# Interface changes in a minibinder against a bacterial PIN domain-containing protein

The target was a bacterial PIN domain-containing protein.

Target sequence: MRVVFDTNIYVSAFGIPGGRAEEAYLGALRGRFELFTSVPILTETATVLQSKFDWAEEKTRELVQAISRVAIVVRTTSRLRVVEDEPDNRILECAVHAHADFIVTGDRHLLILGNYKGVQLIRLTDFLELLAGTE

Starting binder sequence: QKRKLSREERERIFEDAEELFEEFYREGKSLEEAKEVLLRRYKDILENVDAASQEFIPGIAEYFIIQSQ

Predicted complex (target, then binder):
Amino acid sequence: MRVVFDTNIYVSAFGIPGGRAEEAYLGALRGRFELFTSVPILTETATVLQSKFDWAEEKTRELVQAISRVAIVVRTTSRLRVVEDEPDNRILECAVHAHADFIVTGDRHLLILGNYKGVQLIRLTDFLELLAGTE
Amino acid sequence: QKRKLSREERERIFEDAEELFEEFYREGKSLEEAKEVLLRRYKDILENVDAASQEFIPGIAEYFIIQSQ
């Protein structure tokens, strides 16, 4: 199972520990699915943690390194413009290049799409139920 | 031989790491030292798995260190 996380999943997992986003990230660490990401997603994650959670630059670099050890970093070659929010377009690009089965997100603009080029957009809670019901 | 870590191995290593890091944290010990203990504990496995699987154990350790900050 090939999965891409919305930036906010990483921000929630590391910015607000003990929640469902952290549980989803732990699923990747435990090898329950293959996690894919990209430089734009990692950059936005670092920016949000620094600006909204007051993370030090060194701590955000350590996080980017840690995620890169667990996730497969794909290189995107095109700049999609599917939605108005540019970070959301970067997520769609990553998922298409990774041939992802799912994008896990809480963003209603992405969730309204439902499916994009064979990639399903699902809520975090639904993703965790999917993991609990699969091997 | 470049085998992958199995899902069962990754789960067992994660649980072992969780206990180790919790113990060091509770005792006020260095979590960087907990990382070194974990890497030494699994040295033989790390020498016999593929490059992607070798990253898994440092990745777990770094997760616990970041979450402690």

All structures and outcomes described here were computed predictions, and none was measured in a laboratory.

## 1. R10K, F56M, I60L and Q67E

In binder helix 1, Arg10 hydrogen-bonded to the target's Ala28 backbone and lay against its Gly31. In helix 3, Phe56 and, marginally, Ile60 touched target Leu29, while Gln67 met target Phe14 and hydrogen-bonded to target Glu22. Changing all four greatly reduced predicted binding. No reliable complex emerged, although placing an acid beside target Glu22 was one plausible cause.

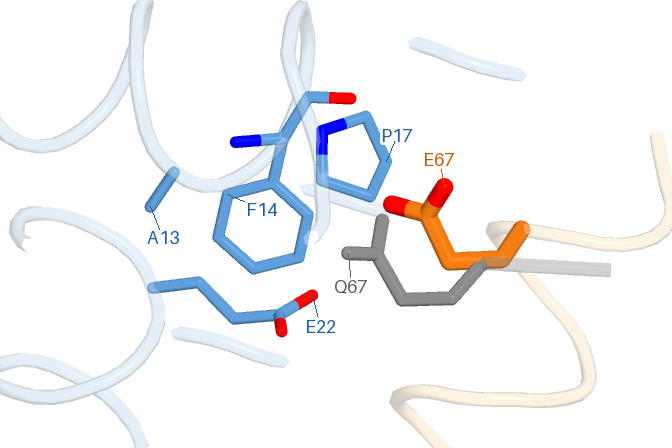
Q67E near target Phe14 and Glu22, with the old side chain gray, the new one orange and target residues blue. Each close-up shows one of several predicted models, with close polar atoms joined by dashes; the text counts only contacts that most of the models share.

## 2. E62D and I66V

This step shortened binder Glu62, salt-bridged to target Arg69, and Ile66, which rested on target Phe14 and Leu63. The result was a poorer predicted binder. Asp62 kept the bridge, and Val66 left target Phe14 for target Trp55 and Glu62. Binder Lys35 also approached target Arg69, so the shorter side chains may have shifted the fit unfavorably.

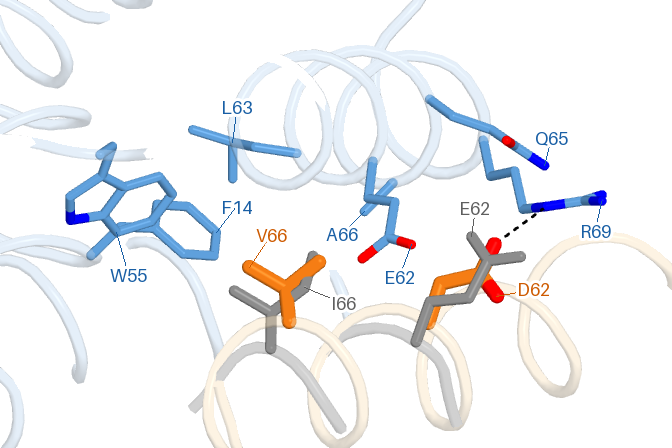
I66V and E62D with target Phe14, Trp55, Leu63 and Arg69.

## 3. E55K

Binder Glu55, in helix 3, also formed a salt bridge with target Arg69. Reversing its charge reduced predicted binding. Lys55 still lay against the arginine, probably replacing attraction with repulsion.

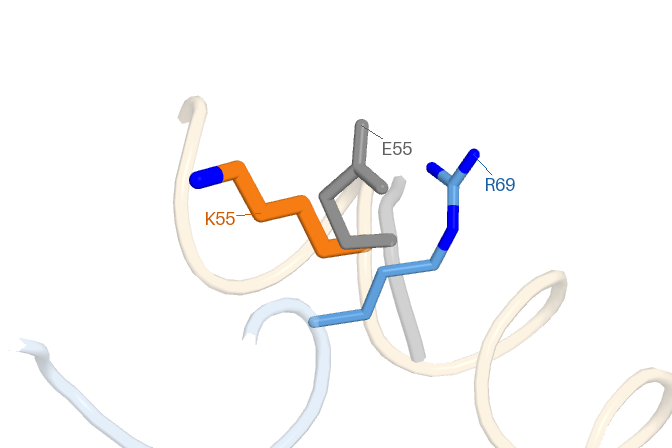
E55K beside target Arg69.

## 4. E55K and E62Y

Both binder glutamates that paired with target Arg69 were replaced. Predicted binding fell below the parent's. Lys55 and Tyr62 each touched the arginine, but neither could offset its charge, which likely explained the decline.

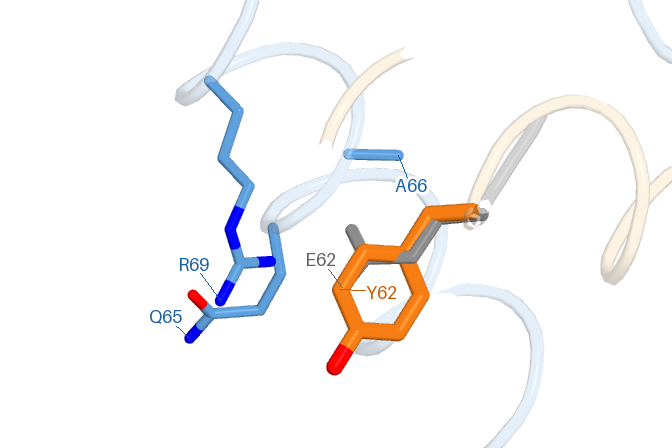
E62Y with target Gln65, Ala66 and Arg69.

## 5. R10K and E55G

Binder Arg10, on target Ala28 and Gly31, became lysine, and Glu55, paired with target Arg69, became glycine. This was a much better predicted binder and became the parent. Lys10 kept only the contact with target Gly31, and Gly55 scarcely reached the arginine, but binder Glu62 gained a hydrogen bond to target Gln65 and contact with target Ala66. Helix 3 may have settled more favorably, though neither change could be credited alone.

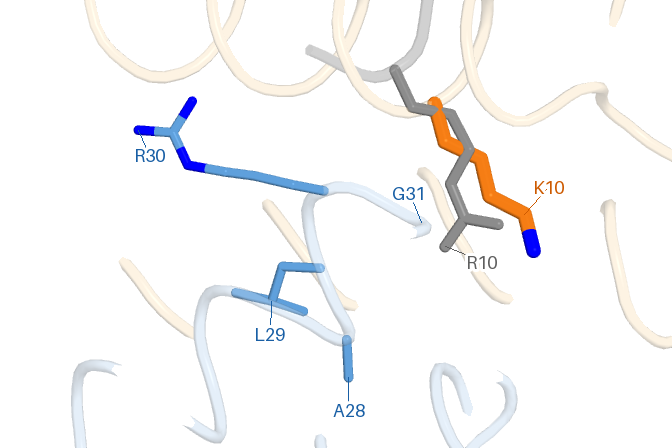
R10K beside target Ala28 through Gly31.

## 6. E11K, F56Y, E62A and Y63Q

Binder Glu11 grazed target Arg30, Phe56 touched target Leu29, and binder Glu62 engaged target Gln65, Ala66 and Arg69. Binder Tyr63, in helix 3, sat among target Phe14, Tyr25, Leu26 and Leu29 and hydrogen-bonded to target Glu22. With all four replaced, predicted binding dropped sharply. The binder could not be placed confidently, perhaps because the well-connected side chains at 62 and 63 were gone.

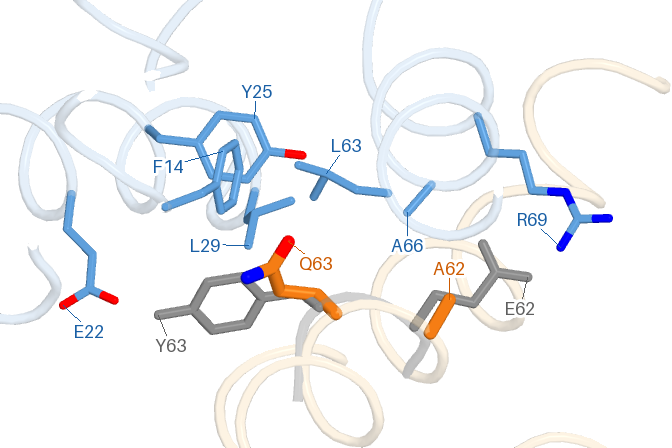
Y63Q and E62A with target Glu22, Tyr25, Leu29 and Arg69.

## 7. R7A, F14W, E18D and Y63F

In binder helix 1, Arg7 lay against target Arg32, Phe14 covered target Leu26, Leu29 and Arg30, and Glu18 skimmed that last residue. Changing these together with Tyr63, the partner of target Glu22, gave a far poorer predicted binder. Trp14 kept the same neighbors, but Ala7 and Asp18 made no lasting contact. Phe63 lacked the hydrogen-bonding hydroxyl, a possible contributor.

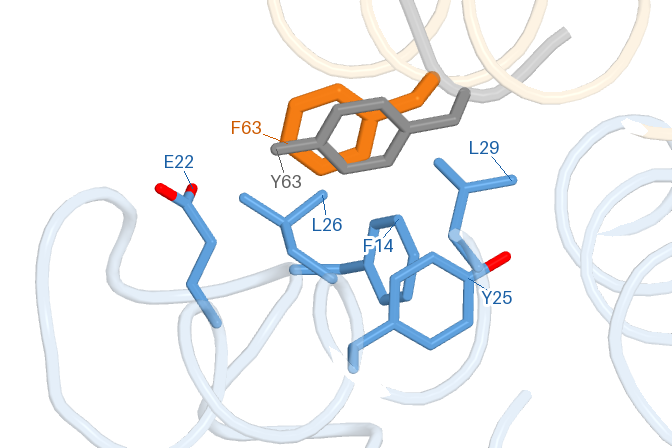
Y63F among target Glu22, Tyr25, Leu26 and Leu29.

## 8. F14Y and F56R

Binder Phe14 and Phe56, which both leaned on target Leu29, became tyrosine and arginine. Predicted binding was greatly reduced, and no dependable arrangement was found. More polar side chains may have suited this nonpolar patch poorly, and Arg56 added positive charge near target Arg69.

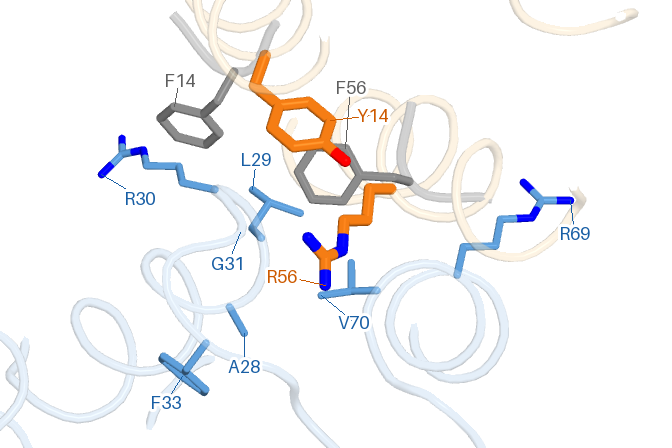
F56R and F14Y with target Leu29, Arg30, Arg69 and Val70.

## 9. E62W and Y63F

Binder Glu62 made polar contacts with target Gln65 and Arg69, as Tyr63 did with target Glu22. Substituting both left a much poorer predicted binder. Trp62 spread across target Phe14, Trp55, Leu63 and Ala66 and hydrogen-bonded to target Glu62, while binder Ile66 lost target Glu62 and Leu63. The new packing apparently could not replace the original polar contacts.

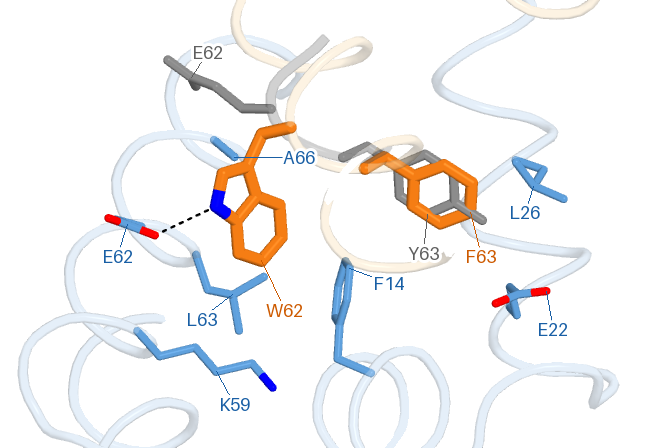
Y63F and E62W with target Phe14, Glu22, Glu62 and Leu63.

## 10. G55Q

Glutamine replaced binder Gly55, which had hardly reached target Arg69. Predicted binding improved, and the change was carried forward. Gln55 lay against the arginine and hydrogen-bonded to it, suggesting that a neutral amide suited this site. Elsewhere, binder Glu18 gained a salt bridge to target Arg30.

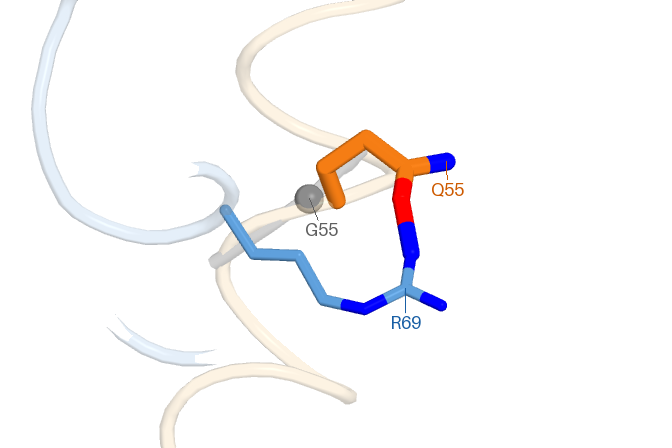
G55Q beside target Arg69.

## 11. K10R and G59F

Binder Lys10 touched target Gly31, while Gly59, in helix 3, lightly contacted target Ala66, Arg69 and Val70. Enlarging both severely reduced predicted binding. No trustworthy complex remained, possibly because a ring at 59 could not fit where the binder and target helices met.

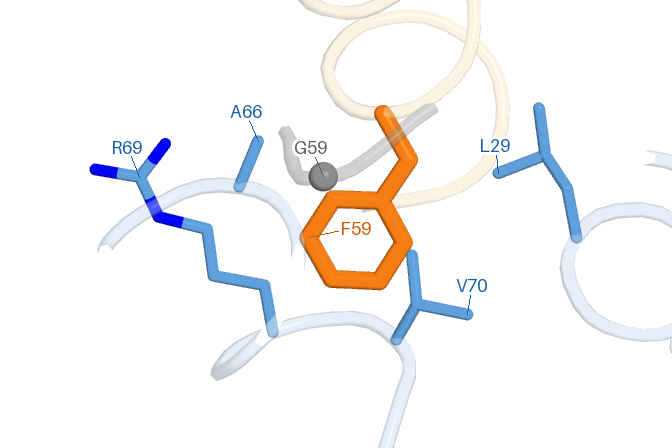
G59F facing target Ala66, Arg69 and Val70.

## 12. E15F and F56W

Binder Glu15, in helix 1, paired with target Arg30, and Phe56 rested on target Leu29 and Val70. Their replacement produced a far poorer predicted binder. Phe15 and Trp56 kept those neighbors, but the salt bridges from binder positions 15 and 18 to target Arg30 disappeared. Lost charge pairing was a likely cost, though tryptophan's bulk may also have mattered.

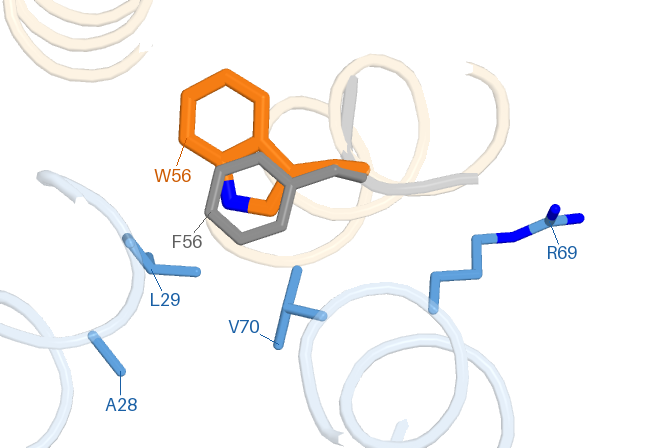
F56W near target Leu29 and Val70.

## 13. E11Y, Y63F, I66V and Q69N

Binder Glu11 brushed target Arg30, and the terminal Gln69 brushed target Lys59 and Glu62. Binder Tyr63 hydrogen-bonded to target Glu22, and binder Ile66 contacted target Trp55, Glu62 and Leu63. After these four changes, predicted binding was much reduced. Packing largely persisted, so the likelier causes were the missing hydroxyl at 63 and the loss of the salt bridges to target Arg30, where binder Tyr11 now lay.

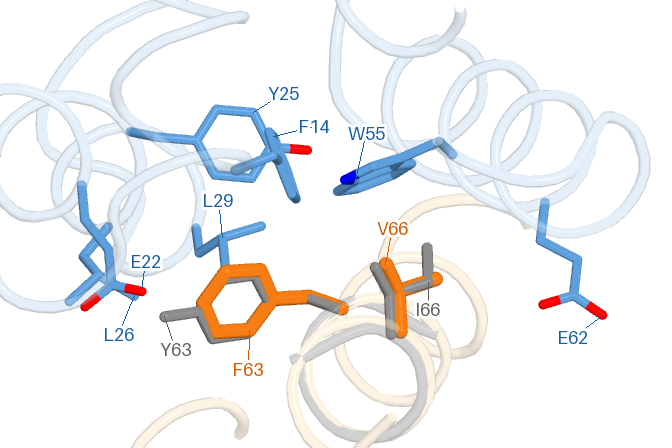
Y63F and I66V with target Phe14, Glu22, Leu26 and Trp55.

## 14. K10R, P58I, G59A and Q67E

This step altered binder Lys10 at target Gly31, binder Pro58 and Gly59 near target Arg69, and binder Gln67 at target Phe14 and Glu22. The design was a much poorer predicted binder than the parent. Arg10 retained its neighbor, and Ile58 and Ala59 touched target Arg69. Glu67 faced target Glu22 with a like charge, making repulsion a plausible contributor.

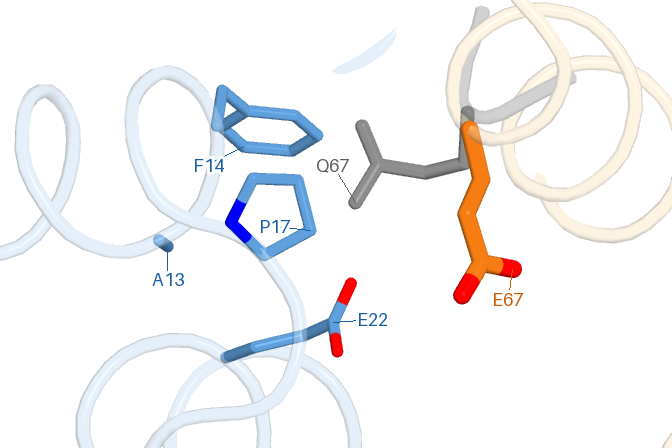
Q67E with target Phe14, Pro17 and Glu22.

## 15. E15D, F56H, P58V and Q67R

Binder Glu15 bridged to target Arg30. In binder helix 3, Phe56 touched target Leu29 and Val70, Pro58 touched target Arg69, and Gln67 hydrogen-bonded to target Glu22. Together the changes improved predicted binding, and all four were kept.

Asp15 and Val58 preserved their predecessors' contacts. His56 lay on target Leu29 and hydrogen-bonded to its backbone, while Arg67 met target Phe14 and Pro17 and formed a salt bridge with target Glu22. Binder Glu11 also paired with target Arg32, and binder Ile60 settled on target Leu29. The added polar contacts probably helped, but no change was isolated.

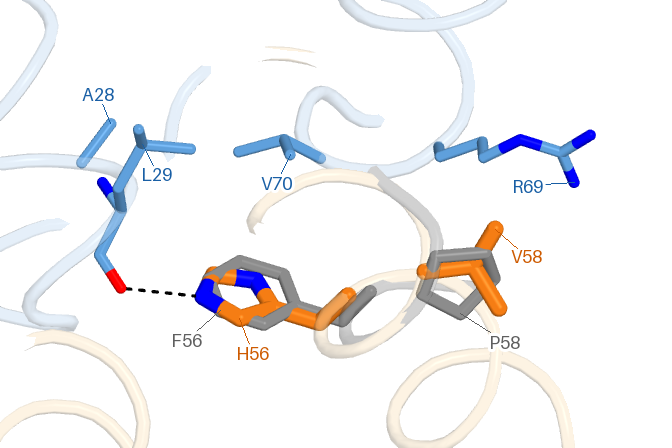
F56H and P58V with target Leu29, Arg69 and Val70.

## 16. R7Q, H56N, G59A and I66N

Binder Arg7 contacted target Gly31 and Arg32, and His56 held target Leu29. Binder Gly59 skirted target Ala66, Arg69 and Val70, and Ile66 lay on target Glu62 and Leu63. Predicted binding fell steeply when they were changed. Ala59 met target Arg69 and Val70, but Gln7, Asn56 and Asn66 made only glancing contacts, suggesting that these amides could not cover the same surface.

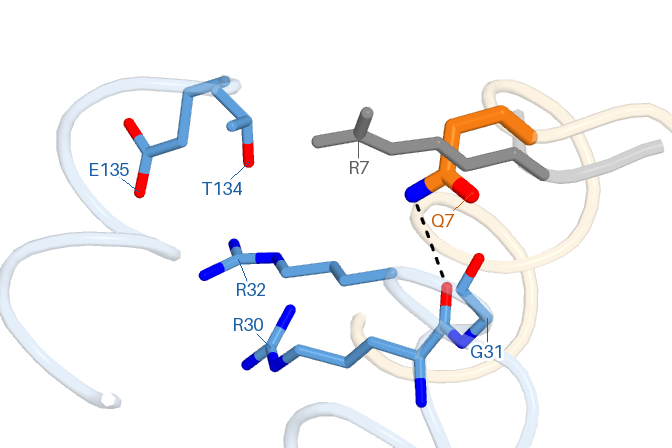
R7Q near target Arg30, Gly31 and Arg32.

## 17. I60R and R67E

Binder Ile60 rested on target Leu29, and Arg67 paired with target Glu22. Replacing both yielded a far poorer predicted binder with no reliable placement. A charge against the leucine, an acid facing the glutamate, or both could have been responsible.

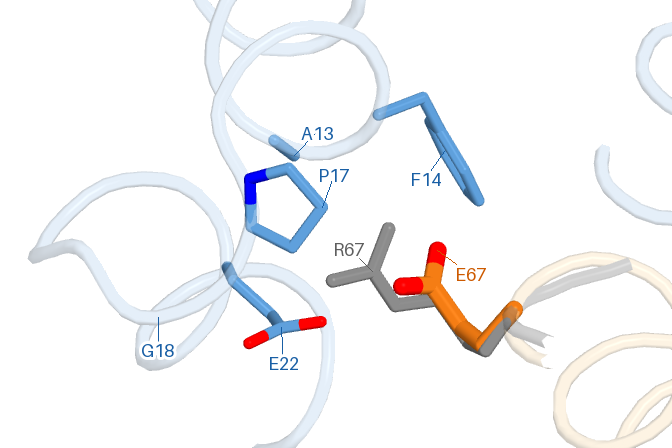
R67E with target Phe14, Pro17 and Glu22.

## The final design and the target's preferences

The best design came from step 15 and carried R10K, E15D, E55Q, F56H, P58V and Q67R. It was a much better predicted binder than the start, with a confidently modelled interface.

Final binder sequence: QKRKLSREEKERIFDDAEELFEEFYREGKSLEEAKEVLLRRYKDILENVDAASQQHIVGIAEYFIIRSQ

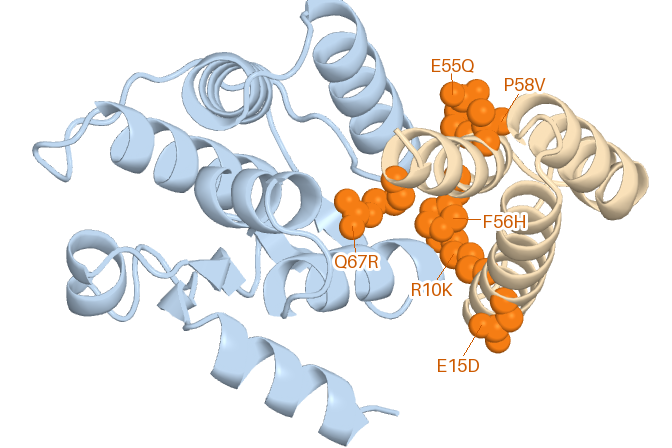
The final complex, with the target pale blue, the binder pale orange and side chains that differ from the start as orange spheres.

The predictions favored nonpolar packing bordered by matched polar groups, although most preferences were inferred from combined changes. Binder Phe14, Ile60 and Tyr63 covered the patch around target Leu26 and Leu29, and binder Ile66 covered target Leu63. Target Glu22 was best served by a tyrosine hydroxyl at binder position 63 and arginine at 67, and target Arg30 by acids at 11 and 15. Target Arg69 suited glutamine at binder position 55 and glutamate at 62, while histidine at 56 combined packing with a backbone hydrogen bond.

On the binder, the predictions disfavored lysine at 55, glutamate at 67, arginine at 56 or 60, shorter side chains at 66, and every tested design that replaced Gly59, Glu62 or Tyr63.